The starting design is a 64-residue helical minibinder directed against an N-acetyltransferase domain-containing protein. It meets the target mainly through its third helix and the short tail that follows, with smaller contributions from its first two helices.

Target sequence: MLPTYDAVMVPPSTARLRFRQMTEDDLDVMADLLGDPRVMEFYPSPKTREAARAWIEWNEANYAAHGYGLWIVEDHNNTFIGDCGLTWQQVCGRRELEVGYHVRTELQGRGLATEAAAACRDHARSIGVEHLVAIIHPENVRSQRVAVKIGLSLEAEDSTGGMRRLVYGGNL

Starting binder sequence: MSPLERLKEKIIDLVIRLISEGKIDSLEDFMRFAKKVNKKINDDDFPEFYEQLMNEFFRYMFQN

In silico complex, binder last:
Amino acid sequence: MLPTYDAVMVPPSTARLRFRQMTEDDLDVMADLLGDPRVMEFYPSPKTREAARAWIEWNEANYAAHGYGLWIVEDHNNTFIGDCGLTWQQVCGRRELEVGYHVRTELQGRGLATEAAAACRDHARSIGVEHLVAIIHPENVRSQRVAVKIGLSLEAEDSTGGMRRLVYGGNL
Amino acid sequence: MSPLERLKEKIIDLVIRLISEGKIDSLEDFMRFAKKVNKKINDDDFPEFYEQLMNEFFRYMFQN
Repeated sequence: MLPTYDAVMVPPSTARLRFRQMTEDDLDVMADLLGDPRVMEFYPSPKTREAARAWIEWNEANYAAHGYGLWIVEDHNNTFIGDCGLTWQQVCGRRELEVGYHVRTELQGRGLATEAAAACRDHARSIGVEHLVAIIHPENVRSQRVAVKIGLSLEAEDSTGGMRRLVYGGNL
Repeated sequence: MSPLERLKEKIIDLVIRLISEGKIDSLEDFMRFAKKVNKKINDDDFPEFYEQLMNEFFRYMFQN
């Protein structure tokens, strides 16, 4: 199959949120997001601008290959919120579709991650995905609560590479 | 499980361990690792496996 997907396949807008593909024009906002140590609390380190560029390019490749990746999340006034979307992962010896997200620090605690992740879950269902996971650091209680709120439950732990992660999952 | 599948599982475990140890710390580091893997995996299987390795790199570096 040729790998090109048209840019129009994003989750439908929600009460507060809109989705669009990342482009290189988003580098400044993505670098600020991924460079914020509070956003990146459970990752090895905050990311450089060059790492943010690589992230955008990877998601652009995912759009072309699959029709999805992480999308820019904005409110209805075009205020940048963060990113959220769907990526294929290998976990517990299986290929699983993961929902993931980052939300700007000053906008956390408002249910925006849950609203975005739920829209991505519904989008995954609409395109025929049968099972969805969230792979989460054991101490990241906020993300675990988001997973539960969108209907996922703890299914497994994965310790690949000596790094323990919780695998929340659910059938769609 | 086939010998090739076992090798792939070991390589996935290795890339994650190298990331956790800081030995893979950039896209450039990952690309050097992937070049070595390409020499060990036959060409028919490598594009799909490369995507899998790339996904592990970005997950561990950027996602929860």

All structures here are computed, and every reported effect comes from a model's assessment of the interface, not from measurement.

On the third helix, binder Phe58 lies against target Ala54, Trp55 and Trp58, while binder Phe62 sits among target Leu34, Lys47, Ala51 and Trp55. Polar contacts flank these rings: binder Glu51 hydrogen-bonds to target His66, and binder Asn55 to the backbone of target Trp88. The tail reaches target Tyr43, Gln89 and Ile136, and the first helix rests on the target loop bearing Thr160, Gly161 and Met163.

All mutations are in the binder. Each mutant is built on, and compared with, the baseline, meaning the best design up to that point.

Glutamate 51 to arginine with phenylalanine 62 to leucine: predicted binding deteriorates sharply versus the baseline. The model cannot place this mutant reliably, so its new contacts are unknown. Arginine reverses the charge facing target His66, and leucine offers less surface than the ring did to target Leu34 and Trp55. Either could account for the loss.

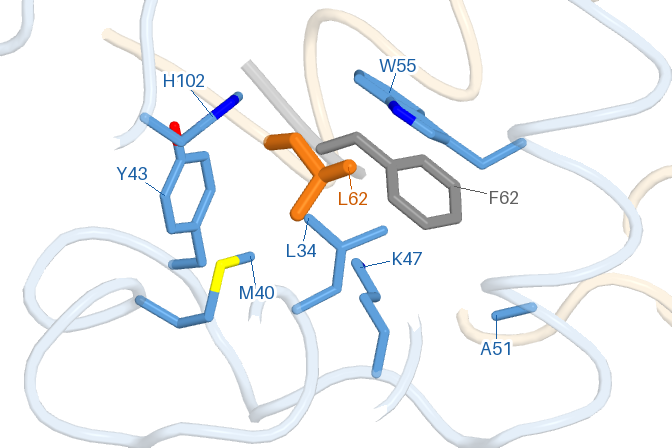
Phenylalanine 62 to leucine near target Leu34, Lys47, Ala51 and Trp55, with the old side chain gray, the new one orange and target residues blue. In every panel, a dashed line is a polar contact in that particular model; the text follows the consensus of the predictions, so the two can differ.

For isoleucine 12 to threonine with glutamine 52 to tryptophan, computed binding falls far below the baseline. No dependable binding position emerges. Binder Ile12 only grazes target Thr160, whereas binder Gln52 rests against target Gln90. A bulky indole may not fit there, although threonine could also destabilize the first helix.

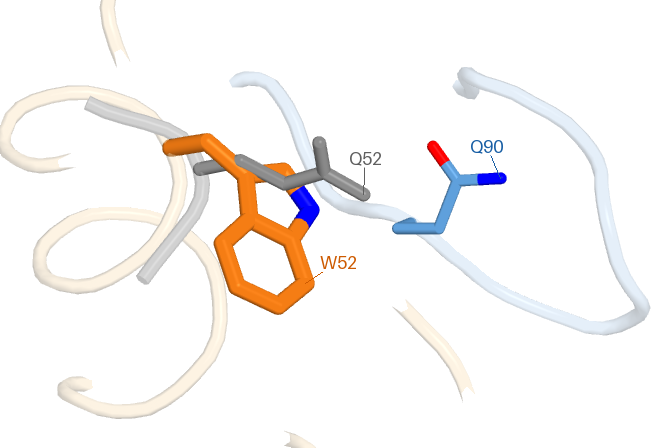
Glutamine 52 to tryptophan beside target Gln90.

Aspartate 13 to alanine with leucine 27 to glutamate is expected to leave the complex about as stable as before. Alanine gives up the hydrogen bond to the backbone of target Gly161. Binder Glu27 loses leucine's contact with target Ala54 and sits near the like charge of target Glu57, while binder Met54 gains contact with target Trp58. The lost contacts appear dispensable, or else the gain offsets them. The baseline is retained.

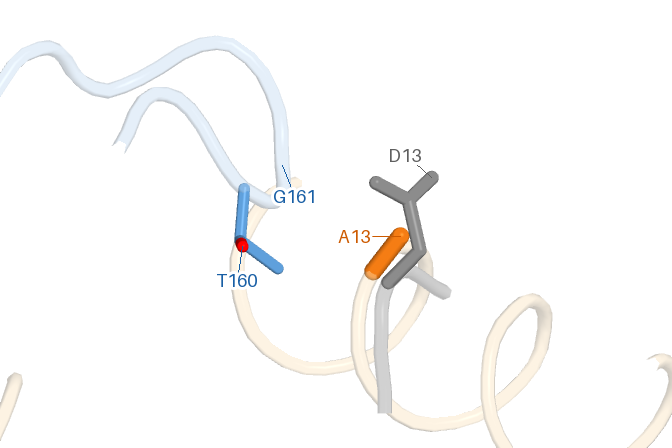
Aspartate 13 to alanine beside target Thr160 and Gly161.

Bearing phenylalanine 62 to tyrosine and asparagine 64 to glutamine, the binder is predicted to bind more strongly. Binder Tyr62 keeps the ring's contacts and adds a hydrogen bond to the backbone of target Ala51. Binder Gln64 retains the backbone hydrogen bond to target Tyr43 and trades contact with target Ile136 for a main-chain hydrogen bond with target His137. Either new bond could help, and both mutations enter the baseline.

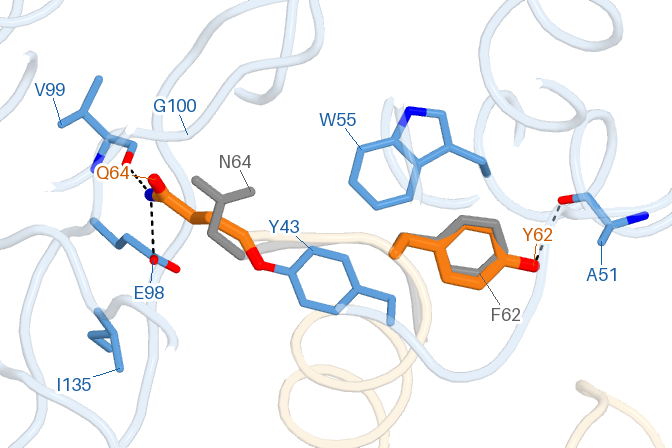
Asparagine 64 to glutamine and phenylalanine 62 to tyrosine, with target Tyr43, Ala51, Trp55 and Ile135.

Glutamate 51 to asparagine with arginine 59 to lysine: modelled binding drops steeply. The mutant has no trustworthy placement. In the baseline, binder Arg59 lies along target Gln89, Glu98, Ile135 and Arg165. Lysine preserves the charge but lacks the broad guanidinium group, and the shorter, neutral asparagine may fail to engage target His66.

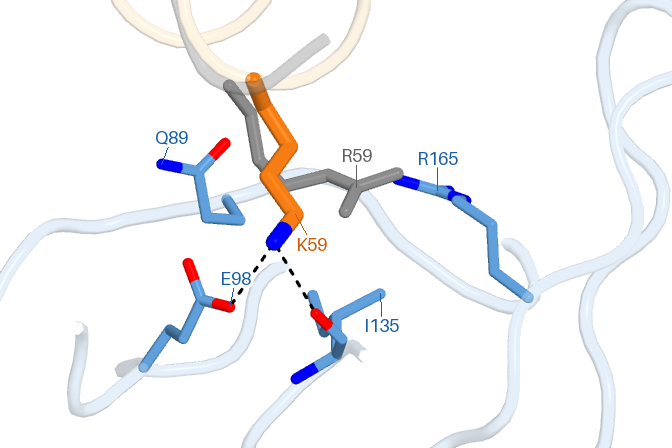
Arginine 59 to lysine among target Gln89, Glu98, Ile135 and Arg165.

With methionine 54 to phenylalanine and asparagine 55 to leucine, predicted binding is much weaker than the baseline's. The complex cannot be modelled with confidence. Leucine resembles asparagine in size but cannot make its side-chain hydrogen bond to the backbone of target Trp88. Phenylalanine may also crowd target Trp58, which binder Met54 only brushes.

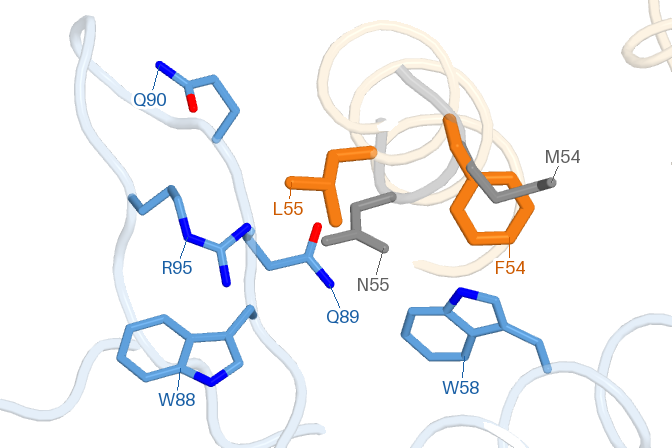
Asparagine 55 to leucine and methionine 54 to phenylalanine near target Trp58, Trp88 and Gln89.

Glutamate 51 to leucine with phenylalanine 58 to methionine is expected to weaken the complex greatly. Its arrangement is left uncertain. Leucine cannot hydrogen-bond to target His66, and methionine replaces a rigid ring with a flexible chain against target Trp55 and Trp58. If position 58 is responsible, hydrophobicity alone is insufficient there.

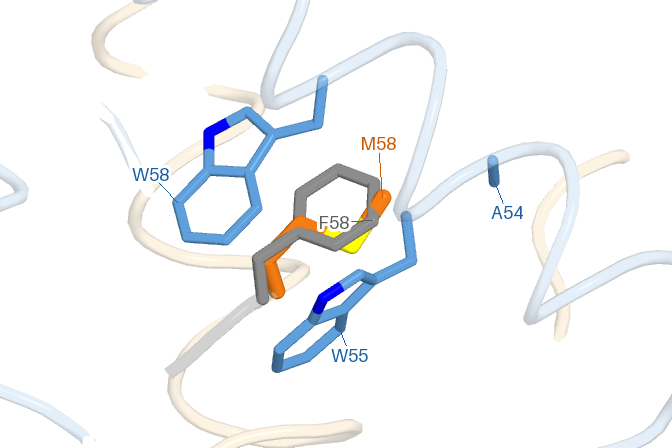
Phenylalanine 58 to methionine against target Ala54, Trp55 and Trp58.

Carrying methionine 54 to alanine and tyrosine 60 to glutamate, the binder is computed to bind far less strongly. No reliable complex is obtained. Glutamate puts a charge where binder Tyr60 lies against the nonpolar side chain of target Met163. Binder Met54 has little contact to lose, but removing its bulk might loosen the binder's own fold.

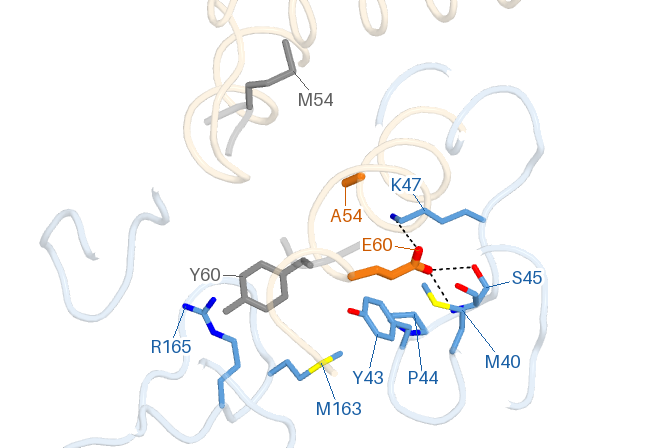
Tyrosine 60 to glutamate and methionine 54 to alanine, with target Tyr43, Lys47, Met163 and Arg165.

Arginine 17 to leucine with tyrosine 62 to arginine: predicted binding worsens markedly. The model finds no convincing fit. Arginine at position 62 would bring a positive charge into a largely nonpolar pocket bordered by target Lys47, a plausible cause. The mutant also replaces binder Arg17, which leans on target Gly161.

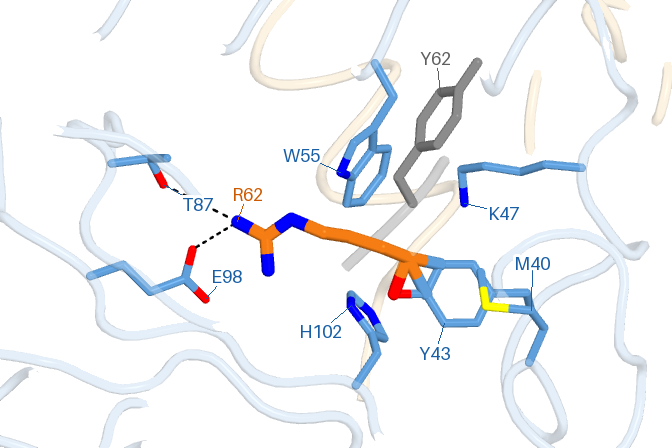
Tyrosine 62 to arginine near target Met40, Lys47, Trp55 and His102.

For arginine 17 to glutamine with tyrosine 62 to phenylalanine, computed binding declines relative to the baseline. Binder Phe62 occupies the same pocket but lacks the hydroxyl that bonds to the backbone of target Ala51. The shorter binder Gln17 scarcely reaches target Gly161. This mutant does not distinguish between the two losses.

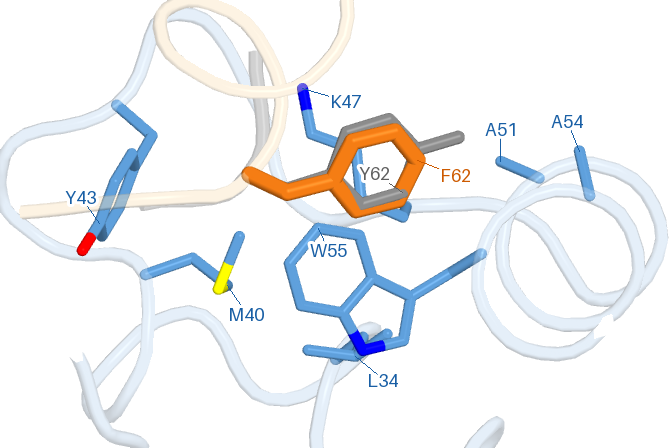
Tyrosine 62 to phenylalanine among target Leu34, Lys47, Ala51 and Trp55.

Tyrosine 60 to valine with glutamine 63 to lysine is expected to strengthen the complex. Valine maintains contact with target Met163, although binder Ser20 loses it. Binder Lys63 stays against target Trp55 and exchanges the hydrogen bond to target Gln89 for one to target Thr87, a backbone bond to target Tyr43 and a salt bridge with target Glu98. Lysine suits this spot, with a hydrocarbon stem for the indole and a charged tip for the carboxylate. That may explain the gain, but valine's share is unresolved. Both mutations join the baseline.

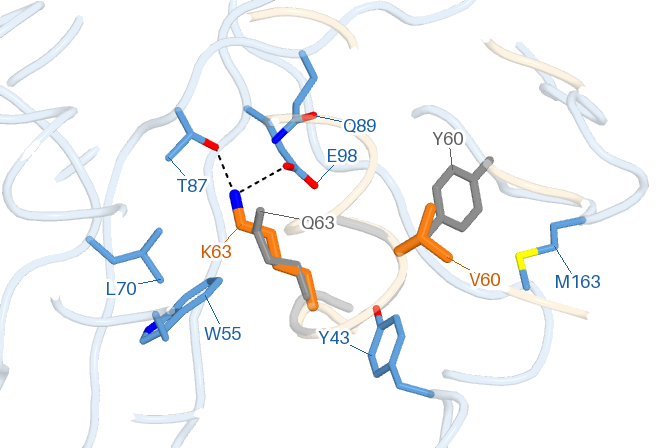
Glutamine 63 to lysine and tyrosine 60 to valine, with target Trp55, Thr87, Glu98 and Met163.

Bearing glutamate 51 to serine and tyrosine 62 to asparagine, the binder is predicted to bind much more weakly. Its position on the target is unresolved. Serine is probably too short to reach target His66, and a small polar amide would leave the pocket between target Leu34 and Trp55 underfilled.

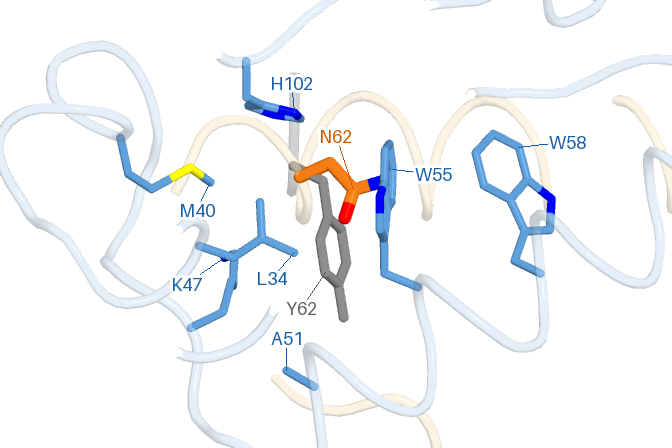
Tyrosine 62 to asparagine, laid onto the earlier design's pose, with target Leu34, Lys47, Ala51 and Trp55.

Isoleucine 12 to methionine with tyrosine 62 to phenylalanine: modelled binding holds roughly steady. Methionine, like isoleucine, only skims target Gln90 and Thr160. Phenylalanine forfeits the hydrogen bond to target Ala51 but keeps the ring's packing, suggesting that the ring matters more than the hydroxyl. The earlier decline may therefore owe something to losing binder Arg17, though the baseline has since changed. Neither mutation is kept.

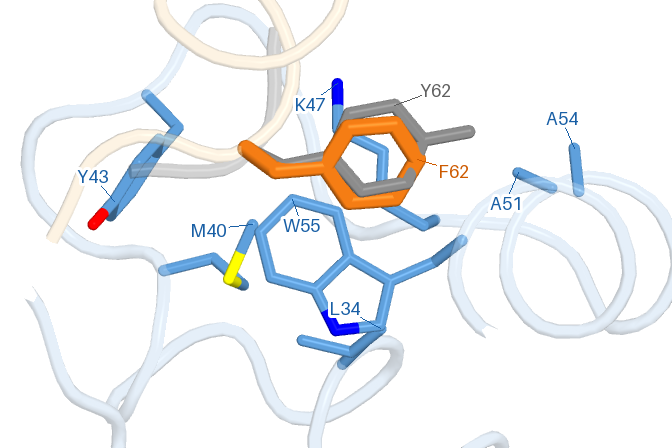
Tyrosine 62 to phenylalanine beside target Leu34, Ala51 and Trp55.

With glutamine 52 to leucine and phenylalanine 58 to arginine, predicted binding is far poorer than the baseline's. No credible docking results. Leucine cannot reproduce the hydrogen bond that binder Gln52 now makes to target Gln90. Arginine can stack against tryptophan, but its charge and flexibility may be poorly accommodated between target Ala54, Trp55 and Trp58.

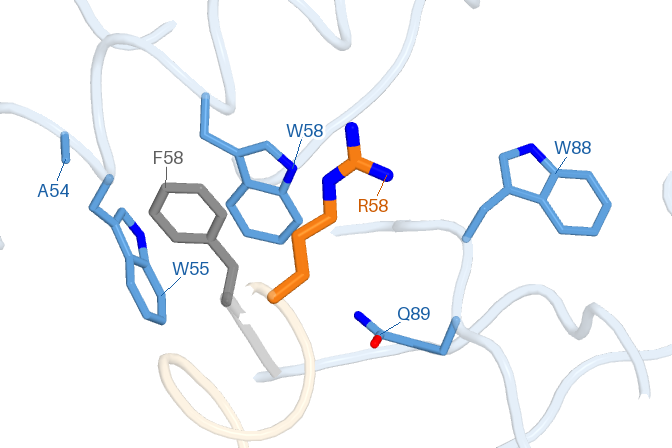
Phenylalanine 58 to arginine near target Ala54, Trp55 and Trp58.

Asparagine 55 to serine with glutamine 64 to arginine is expected to weaken the complex substantially. Binder Ser55 keeps the hydrogen bond to the backbone of target Trp88 but loses both packing and hydrogen bonding with target Trp58. Binder Arg64 stays on target Tyr43 and reaches Tyr101, while giving up hydrogen bonds with target His137 and Asn140. Binder Arg59 also leaves target Glu98. These losses apparently outweigh the added contacts, including that of binder Asp13 against target Gly161.

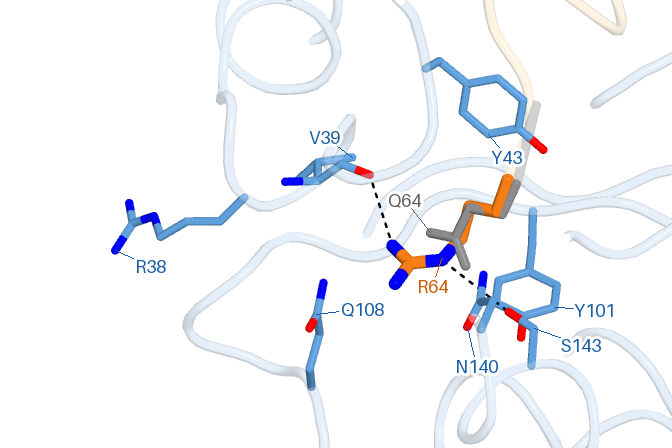
Glutamine 64 to arginine near target Tyr43, Tyr101 and Asn140.

Carrying phenylalanine 57 to histidine and lysine 63 to glutamine, the binder is computed to bind far less strongly. The model does not settle on a complex. Glutamine cannot form the salt bridge with target Glu98, yet earlier baselines dock with binder Gln63, and binder Phe57 has no consistent target contact. The contacts thus explain the size of the loss poorly; histidine may disturb the binder's core.

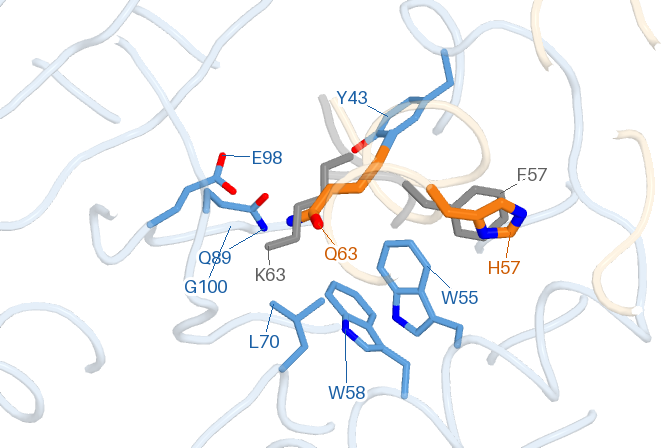
Lysine 63 to glutamine and phenylalanine 57 to histidine, with target Trp55, Trp58, Gln89 and Glu98.

Glutamate 56 to methionine with glutamine 64 to asparagine: predicted binding improves over the baseline. Binder Met56 lies against target Gln90, abandoning glutamate's salt bridge with target Arg165. Binder Asn64 preserves the main-chain bond with target His137 and hydrogen-bonds to the backbone of target Val39 instead of to target Tyr43 and Asn140. Binder Arg59 leaves target Glu98 and the like-charged Arg165, both it and binder Asn55 gain hydrogen bonds to target Gln89, and binder Leu27 regains target Ala54. The benefit may come from this wider resettling. Both mutations are carried forward.

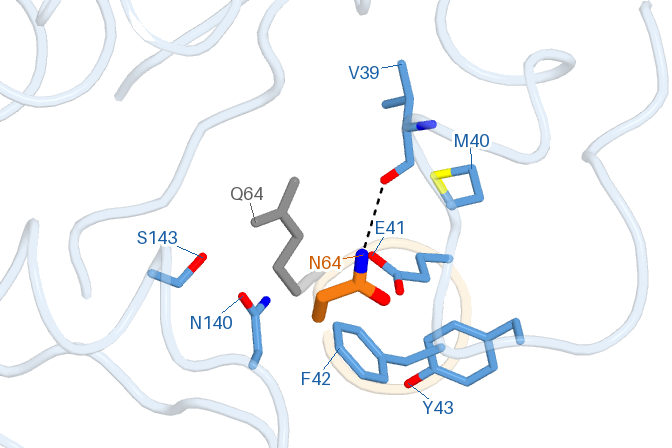
Glutamine 64 to asparagine near target Val39, Tyr43 and Asn140.

For isoleucine 12 to methionine with tyrosine 62 to phenylalanine on this new baseline, computed binding is essentially unchanged. Binder Met12 now settles against target Gln90, while binder Gln52 loses its hydrogen bond to that residue. The bond from position 62 to target Ala51 again disappears with no evident net cost. The baseline stands.

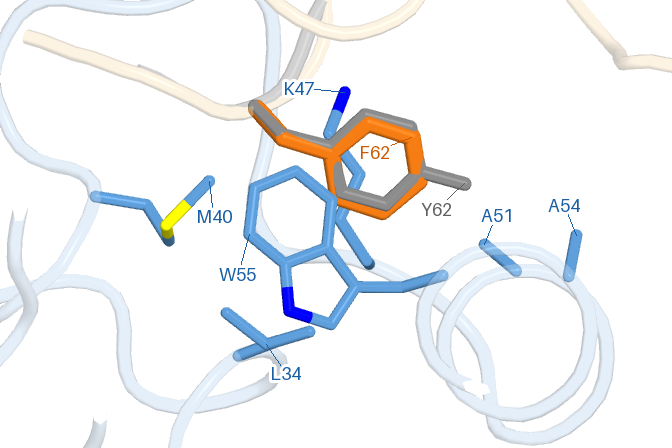
Tyrosine 62 to phenylalanine with target Leu34, Met40, Ala51 and Trp55.

Asparagine 55 to serine with phenylalanine 58 to asparagine is expected to weaken the complex severely. The mutant cannot be positioned reliably. Both original binder residues lie against target Trp58, so shrinking them together probably leaves that indole uncovered and removes packing against target Ala54 and Trp55.

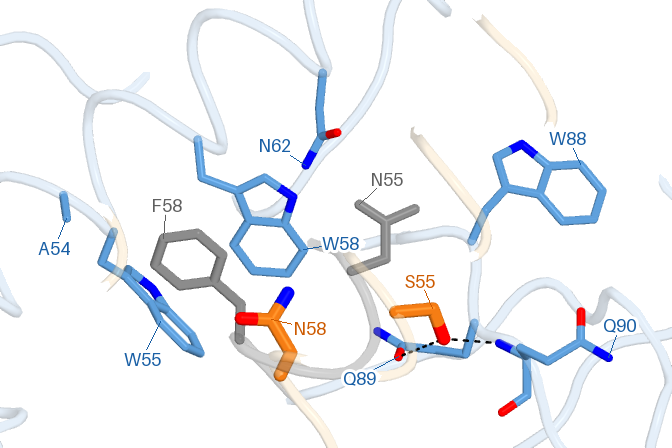
Asparagine 55 to serine and phenylalanine 58 to asparagine near target Trp55, Trp58 and Trp88.

The best design overall is the mutant that introduces Met56 and restores Asn64. It differs from the start by glutamate 56 to methionine, tyrosine 60 to valine, phenylalanine 62 to tyrosine and glutamine 63 to lysine. Its interface is modelled with confidence, and its predicted binding is far better than the starting design's.

Final binder sequence: MSPLERLKEKIIDLVIRLISEGKIDSLEDFMRFAKKVNKKINDDDFPEFYEQLMNMFFRVMYKN

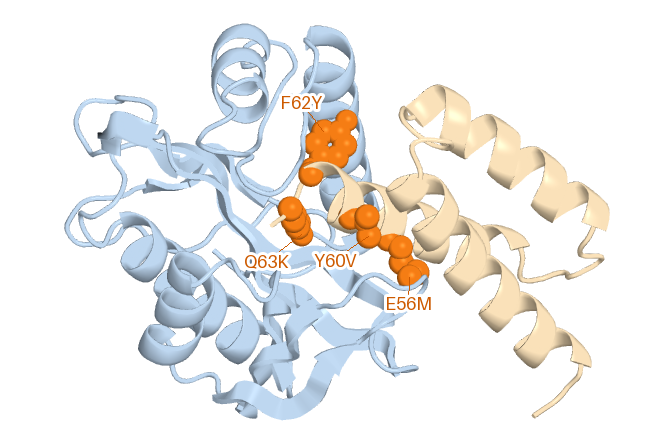
The whole final complex, with the target pale blue, the binder pale orange and side chains that differ from the start as orange spheres.

Because every mutant carries paired mutations, preferences at single positions remain inferences. The predictions favor aromatic rings at binder positions 58 and 62, on the surface around target Trp55. Phenylalanine is the choice at 58, and either tyrosine or phenylalanine serves at 62. Around these rings they favor binder Glu51 for target His66, Gln52 for target Gln90, Asn55 for target Trp58 and the Trp88 backbone, and Arg59 along target Gln89 and Ile135.

The best-performing combination also has methionine at binder position 56 against target Gln90, a nonpolar residue at 60 against target Met163, lysine at 63 paired with target Glu98, and an amide side chain at 64 near target Tyr43. Binder positions 12, 13 and 27 appear more tolerant. The predictions argue against nonaromatic residues at 58 or 62, replacing Glu51 or Asn55, glutamate at 60 and arginine at 64. They also suggest caution at binder Met54 and Phe57, which touch the target little but may support the helix that carries the interface.